User: The target is an outer membrane efflux protein from Treponema putidum.

Target sequence: MLLLQAIQIRNNLKMLDEQIKNANSKIEALKLRNLEAESMYSSGYISEVECSLQKLELQEAELAYTSLRLSKIIYYLQFYNKKQL

Starting minibinder: MKEEKKEKKEKKKKKKKIKKIVKEAFKEQKEFSKDAKDFEKFAGELLKNGPSEEVVELAKKYKKIYKNYGEKFKDLIKKLKKI

Co-folded model of the target and the binder:
Amino acid sequence: MLLLQAIQIRNNLKMLDEQIKNANSKIEALKLRNLEAESMYSSGYISEVECSLQKLELQEAELAYTSLRLSKIIYYLQFYNKKQL
Amino acid sequence: MKEEKKEKKEKKKKKKKIKKIVKEAFKEQKEFSKDAKDFEKFAGELLKNGPSEEVVELAKKYKKIYKNYGEKFKDLIKKLKKI
């Protein structure tokens, strides 16, 4: 029981770490796209809608990243509290 | 001539709808930035104080708040794409 539980915890944390890494990479790509979109909007090449969509996509990605980090913290705390109780 | 007036009225209505959605997106962005700053402070305190039931419940609260912002942004993106 404890060995199986330890393996499951390790695998879940590894999956969360991979998801966090991917989310961070997405944020970096969207930051570059947002700089480009703001320049293109200022120059008249794209619409306000197109520029706003890029901004919202970046913010959505930042929220997803923060939510994943929070999930990892909660997972640690729930396991730690279970052990202490 | 009548057709041209109808097209101008529809274009004006569409532009007004875009402005409303963009204004709401900026409002949500501002609220998100404030909540993210508050979370950053609480995350620092959570780690300093160690694990407790209160700490876990606070973290769950912020996870729900951030999930709700994600749903709001998805809805606004959908509305903009329909225009």

Advisor: All structures and outcomes here are computed predictions, not measurements.

User: The first round makes binder replacements Lys15Glu in helix 1 and Lys61Ala in helix 2. Neither lysine steadily touches the target. Should affinity rise or fall?

Advisor: It is expected to fall, and no reliable bound arrangement emerges. The contacts don't explain why.

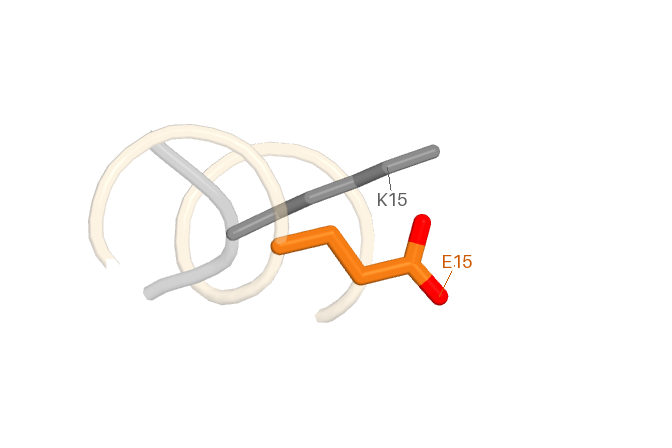
Lys15Glu, old side chain gray and new orange, with no target residue (blue in other close-ups) near enough to draw. These views use one predicted model apiece and draw its polar contacts as dashes; the text follows the consensus of the predictions, so the two can differ.

User: Imagine Glu53Asn and Phe73Leu in helix 2. Glu53 grazes target Asn81; Phe73 rests on target Gln59 and Leu63. How would affinity compare?

Advisor: Predicted affinity is comparable, so the parent sequence stays. Asn53 hydrogen-bonds to target Asn81, while Leu73 meets target Gln59 and Glu60 but leaves Leu63. Gain and loss may cancel.

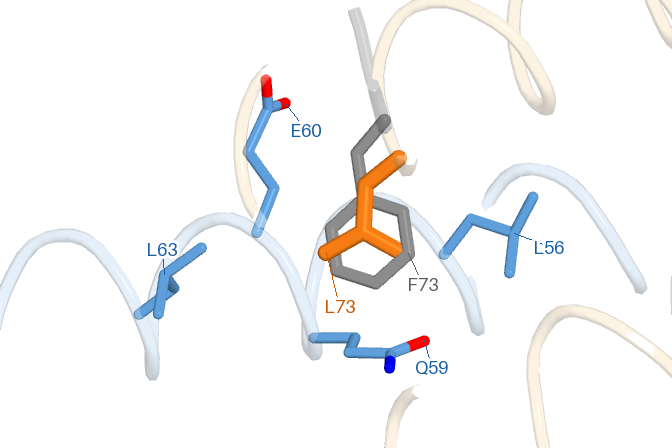
Phe73Leu beside target Leu56, Gln59, Glu60 and Leu63.

User: Could Phe39Ala and Lys63Arg boost binding? Phe39, in helix 1, contacts target Leu70; Lys63, in helix 2, contacts target Ile74.

Advisor: No, predicted binding weakens, with no dependable placement. Losing the ring probably uncovers a hydrophobic patch, though either replacement could be responsible.

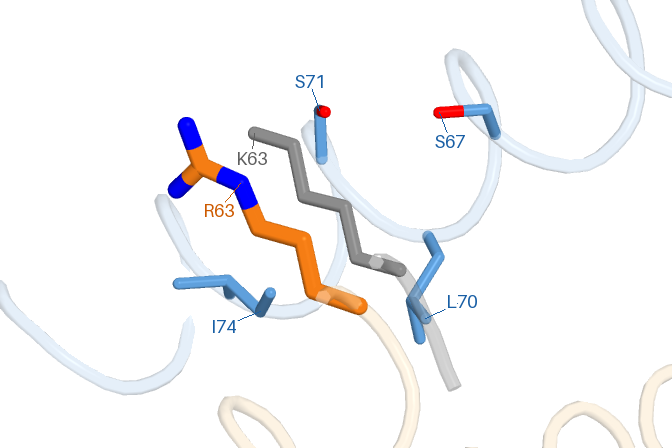
Lys63Arg near target Ser67, Leu70, Ser71 and Ile74.

User: In helix 2, Tyr62 brushes target Leu70 and Tyr66 lies against target Leu63. Would Tyr62Asp with Tyr66Asp enhance or reduce affinity?

Advisor: A reduction is expected, and the binder's placement becomes uncertain. Short, charged aspartates probably make poor partners for leucines.

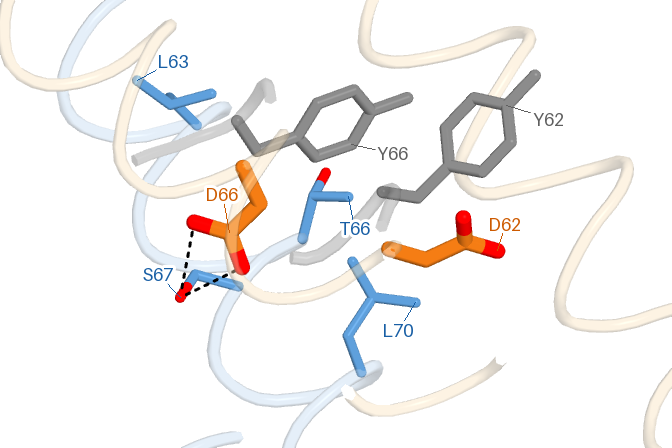
Tyr62Asp and Tyr66Asp facing target Leu63, Thr66, Ser67 and Leu70.

User: Suppose helix 1 takes Phe32Arg and Phe39His, where the rings touch target Leu63 and Leu70 respectively. How does affinity compare?

Advisor: It is predicted to be lower, without a convincing complex. Polar side chains are costly to bury, which may explain the loss.

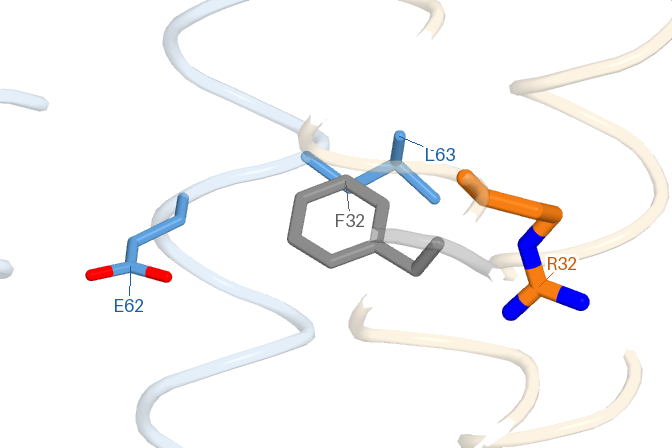
Phe32Arg beside target Glu62 and Leu63.

User: Could Gly70Lys and Lys81Arg in helix 2 strengthen binding? Gly70 hardly reaches target Leu63, and Lys81 leans on target Leu53.

Advisor: Yes, predicted binding improves, and both enter the parent sequence. Lys70 has no stable contact, Arg81 keeps target Leu53, and binder Phe73 gains target Glu60. Replacing glycine may steady the helix, but neither change is tested alone.

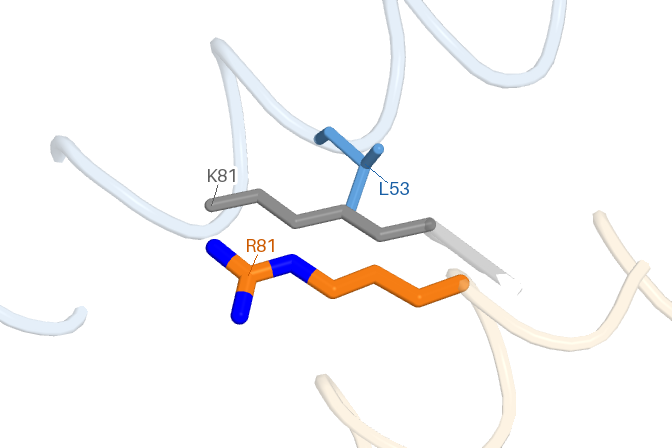
Lys81Arg against target Leu53.

User: Binder loop residue Pro51 now touches target Tyr80, Asn81 and Gln84. Binder Tyr62 hydrogen-bonds to target Ser67 and contacts its Leu70 and Ile74. Should Pro51Val with Tyr62Asp raise or lower affinity?

Advisor: A large drop is expected, with no trustworthy placement. Both variants carrying Tyr62Asp fare poorly, suggesting that a charge cannot substitute for this ring.

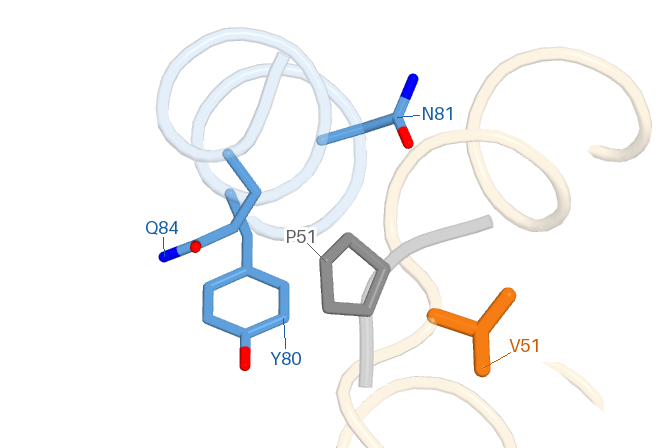
Pro51Val overlaid on the parent sequence's pose, near target Tyr80, Asn81 and Gln84.

User: Picture Gln29Asn in helix 1 and Val56Ile in helix 2. Gln29 hydrogen-bonds to target Gln59 and Glu62; Val56 skims target Asn81. What happens to affinity?

Advisor: Modelled affinity is higher, and both carry forward. Asn29 keeps the bond to target Glu62 and rests against target Gln59 without bonding; Ile56 still only skims target Asn81. These contacts leave the gain unexplained.

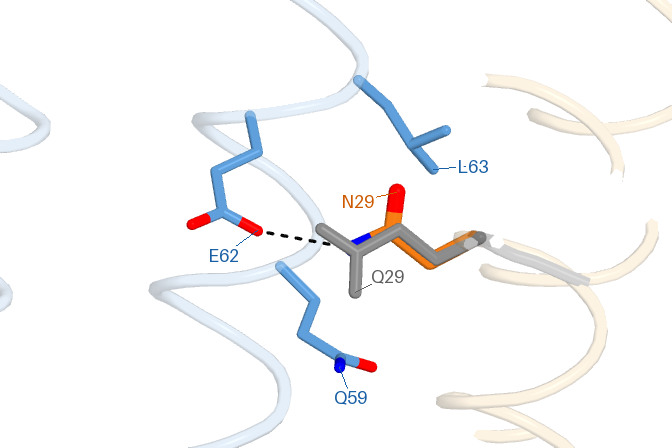
Gln29Asn among target Gln59, Glu62 and Leu63.

User: Might Ala25Val and Glu53Asp boost binding? Ala25, in helix 1, touches target Leu56, while Glu53 grazes target Asn81.

Advisor: Yes, the prediction improves, and both are kept. Val25 stays on target Leu56, perhaps filling the space better, and Asp53 has no lasting contact. The binder also shifts: its Val22, Phe32 and Phe39 gain target Glu48, Glu62 and Arg69 respectively, its Lys15 and Ile18 leave target Glu48, and its Phe26 leaves target Gln59. Neither replacement can take sole credit.

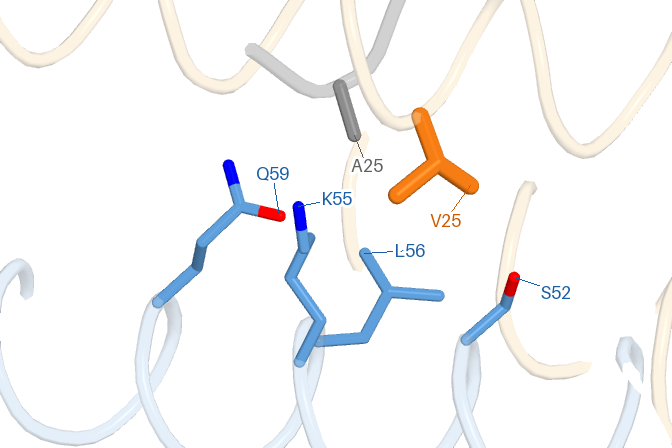
Ala25Val near target Ser52, Lys55, Leu56 and Gln59.

User: Binder Tyr66 covers target Leu63, Thr66 and Leu70, and binder Lys70 now meets target Leu63. Is Tyr66Arg with Lys70Met enhancing or reducing?

Advisor: It is expected to reduce affinity. Arg66 contacts target Ser67 and Leu70 and hydrogen-bonds to target Ser71, while Met70 keeps target Leu63. The binder moves, losing the contacts gained last round. The new bond probably cannot repay the lost aromatic packing.

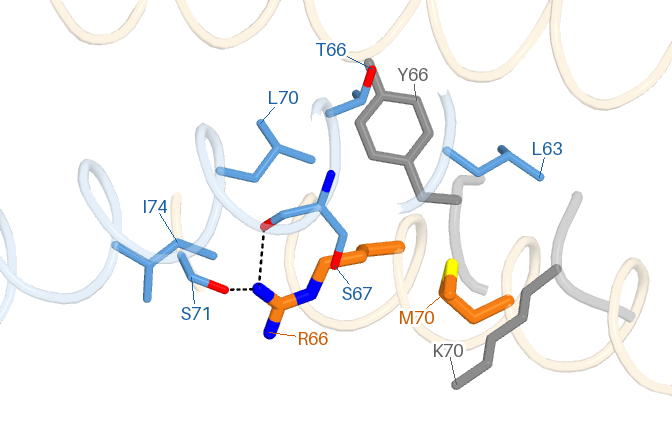
Tyr66Arg and Lys70Met with target Leu63, Thr66, Ser67, Leu70 and Ser71.

User: Imagine changing only Phe32Trp, where the ring sits on target Glu62 and Leu63. How would affinity compare?

Advisor: Predicted affinity is far lower. Trp32 keeps both partners and adds target Thr66, and binder Ala59 gains target Ile74. However, binder Phe42 and Phe73 lose target Ile73 and Glu60 respectively. The larger ring may disturb the fit elsewhere.

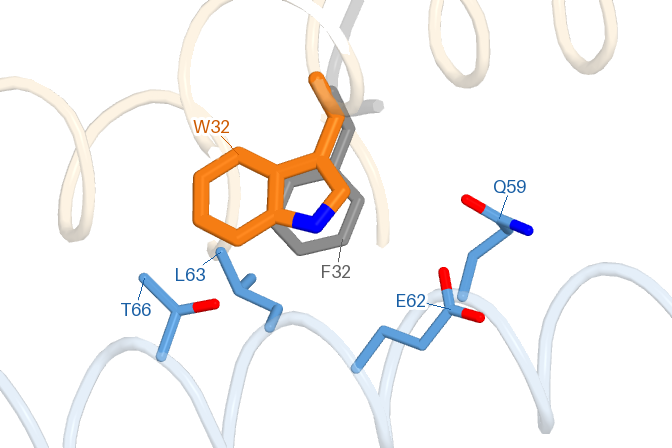
Phe32Trp against target Gln59, Glu62, Leu63 and Thr66.

User: Could Phe73Asn and Leu76Phe in helix 2 tighten binding? Phe73 spans target Gln59, Glu60 and Leu63; Leu76 touches target Leu56.

Advisor: No, computed binding is much weaker. Asn73 hydrogen-bonds to the backbone of target Leu56 and retains target Gln59 and Leu63, and Phe76 stays on target Leu56. Binder Lys70 and Leu80 lose target Leu63 and Ser52 respectively. A small amide may cover too little surface, or the new ring may crowd its neighbours.

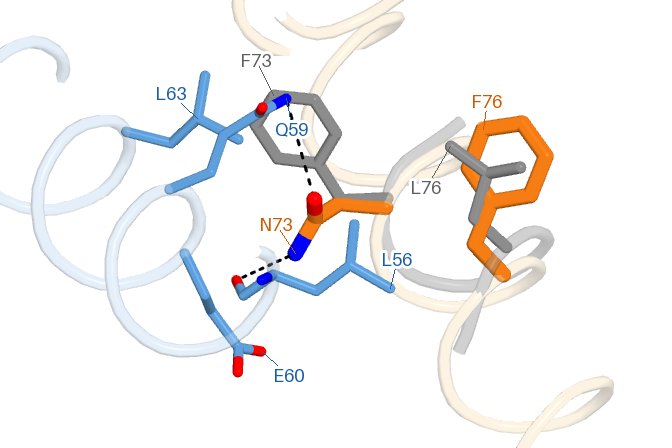
Phe73Asn and Leu76Phe beside target Leu56, Gln59, Glu60 and Leu63.

User: Should Tyr66Phe alone help or hurt affinity? The tyrosine lies across target Leu63, Thr66 and Leu70.

Advisor: It is expected to help, and joins the parent sequence. Phe66 keeps the same partners. Only the hydroxyl goes, so this largely nonpolar patch probably prefers a ring with no polar group to bury.

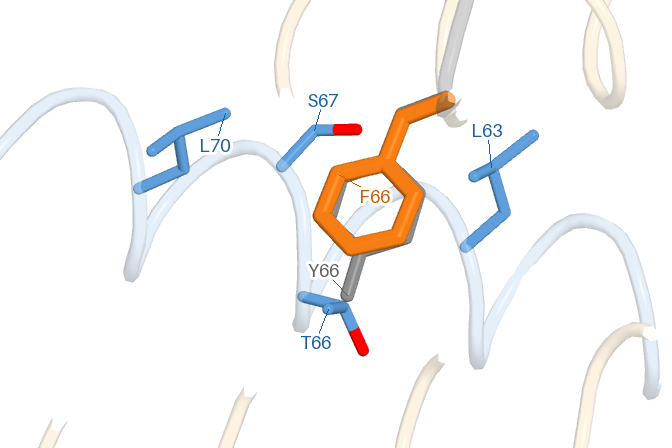
Tyr66Phe over target Leu63, Thr66, Ser67 and Leu70.

User: Consider Leu47Ile with Pro51Val. Leu47, in helix 1, has no consistent target contact; Pro51 now rests on target Leu77 and Tyr80. Where does affinity land?

Advisor: It is predicted to be roughly unchanged, so neither is kept. Ile47 remains uninvolved and Val51 holds proline's partners, although binder Phe42 loses target Ile73. Either compact nonpolar residue seems to suit the loop.

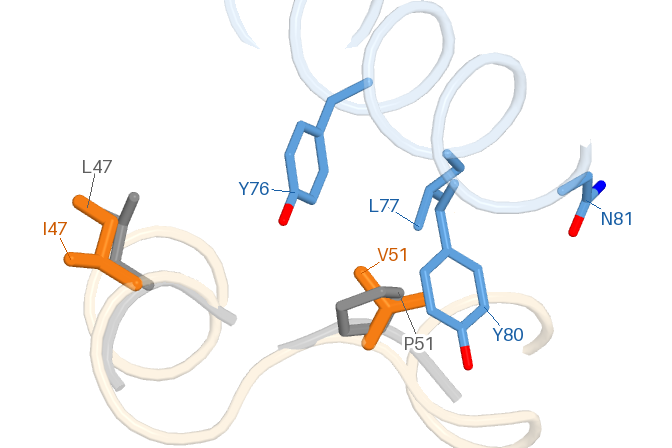
Pro51Val and Leu47Ile, with target Tyr76, Leu77, Tyr80 and Asn81.

User: In helix 2, Ala59 and Lys63 both brush target Leu70 and Ile74, and Ala59 also grazes target Leu77. Could Ala59Leu with Lys63Phe boost binding?

Advisor: No, predicted binding declines. Both new residues reach target Leu70, and Leu59 adds target Ile73, but binder Phe42, Val55 and Tyr62 lose target Ile73, Leu77 and Leu70 respectively. The added bulk seems to displace existing packing.

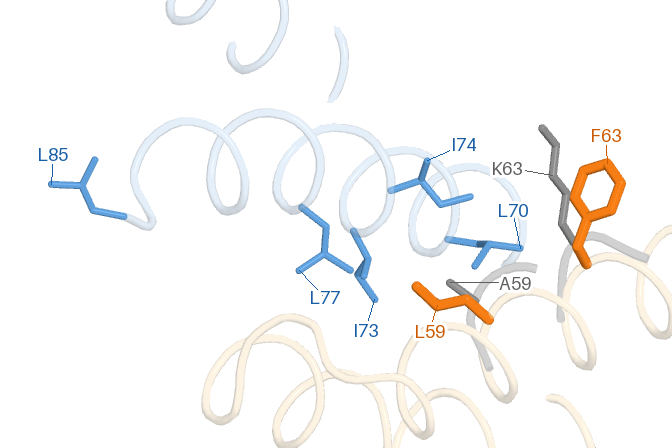
Ala59Leu and Lys63Phe facing target Leu70, Ile73, Ile74 and Leu77.

User: Ile21, in helix 1, lacks a steady target partner. Would Ile21Leu enhance or reduce affinity?

Advisor: Neither is expected, and the parent sequence stands. Leu21 also lacks a partner, and binder Phe26 loses target Lys55. A conservative swap outside the interface plausibly matters little.

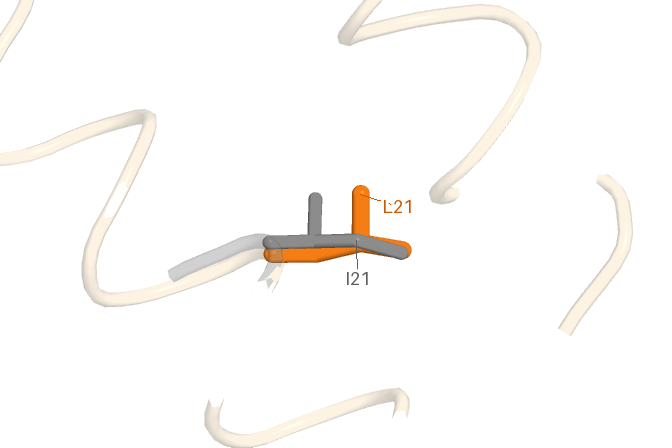
Ile21Leu, with no target residue close enough to show.

User: Imagine Phe39Val with Lys63Phe. Phe39 covers target Thr66, Arg69, Leu70 and Ile73; Lys63 skims target Leu70 and Ile74. How would affinity compare?

Advisor: Modelled affinity is far lower. Val39 retains only target Thr66, while Phe63 settles against target Leu70 and Ile74. Valine is probably too short to replace the ring, though Lys63Phe may contribute.

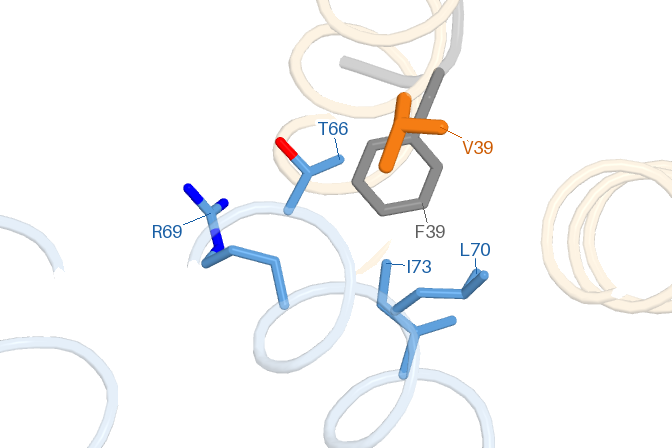
Phe39Val near target Thr66, Arg69, Leu70 and Ile73.

User: Could Phe32Val and Glu40Asp in helix 1 improve binding? Phe32 contacts target Glu62 and Leu63; Glu40 forms a salt bridge with target Arg69.

Advisor: No, predicted binding falls sharply. Asp40 preserves the bridge, but Val32 scarcely reaches target Leu63, and binder Leu46, Val55 and Tyr62 lose contacts. The missing ring is the likelier cause.

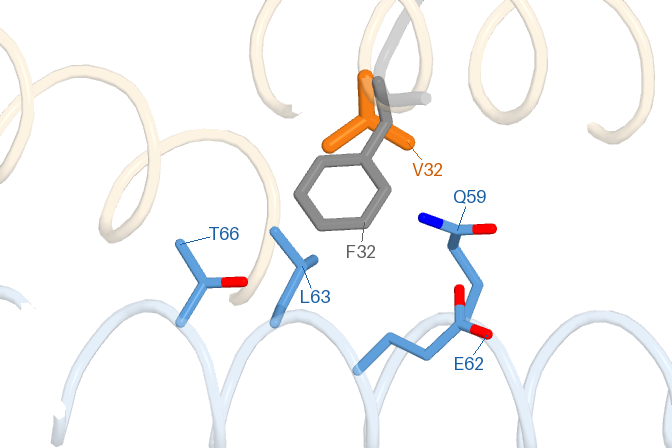
Phe32Val beside target Gln59, Glu62, Leu63 and Thr66.

User: Which design comes out best, and what does this target want?

Advisor: The best carries Ala25Val, Gln29Asn, Glu53Asp, Val56Ile, Tyr66Phe, Gly70Lys and Lys81Arg. It is predicted to be far better than the start, with a confidently modelled interface.

Its sequence: MKEEKKEKKEKKKKKKKIKKIVKEVFKENKEFSKDAKDFEKFAGELLKNGPSDEVIELAKKYKKIFKNYKEKFKDLIKKLRKI

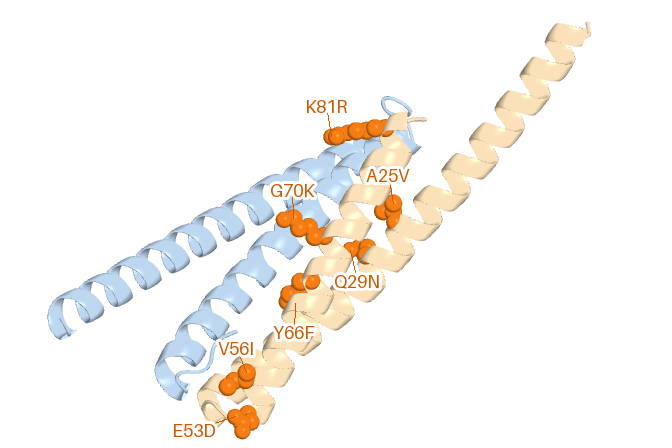
The final complex, target pale blue and binder pale orange, with changed side chains as orange spheres.

The predictions favor close nonpolar packing along the target's helical stripe of Leu53, Leu56, Leu63, Leu70, Ile73 and Leu77. Binder phenylalanines 32, 39, 66 and 73 carry the centre, alongside Tyr62. Single replacements support phenylalanine over tryptophan at 32 and over tyrosine at 66. The other evidence comes from pairs, where leucine appears tolerable at 73 and valine at 51.

Binder Val25, Leu76, Ile77 and Leu80 cover one end of the stripe, and binder Phe42, Leu46, Pro51 and Val55 the other. Polar residues suit polar partners: in the final model, binder Asn29 hydrogen-bonds to target Gln59, and binder Glu40 pairs with target Arg69.

The predictions disfavor trading the binder's central rings for small or charged side chains, enlarging position 32, or adding bulk at 59 and 63 together. They favor preserving the existing packing over gaining a new contact at its expense.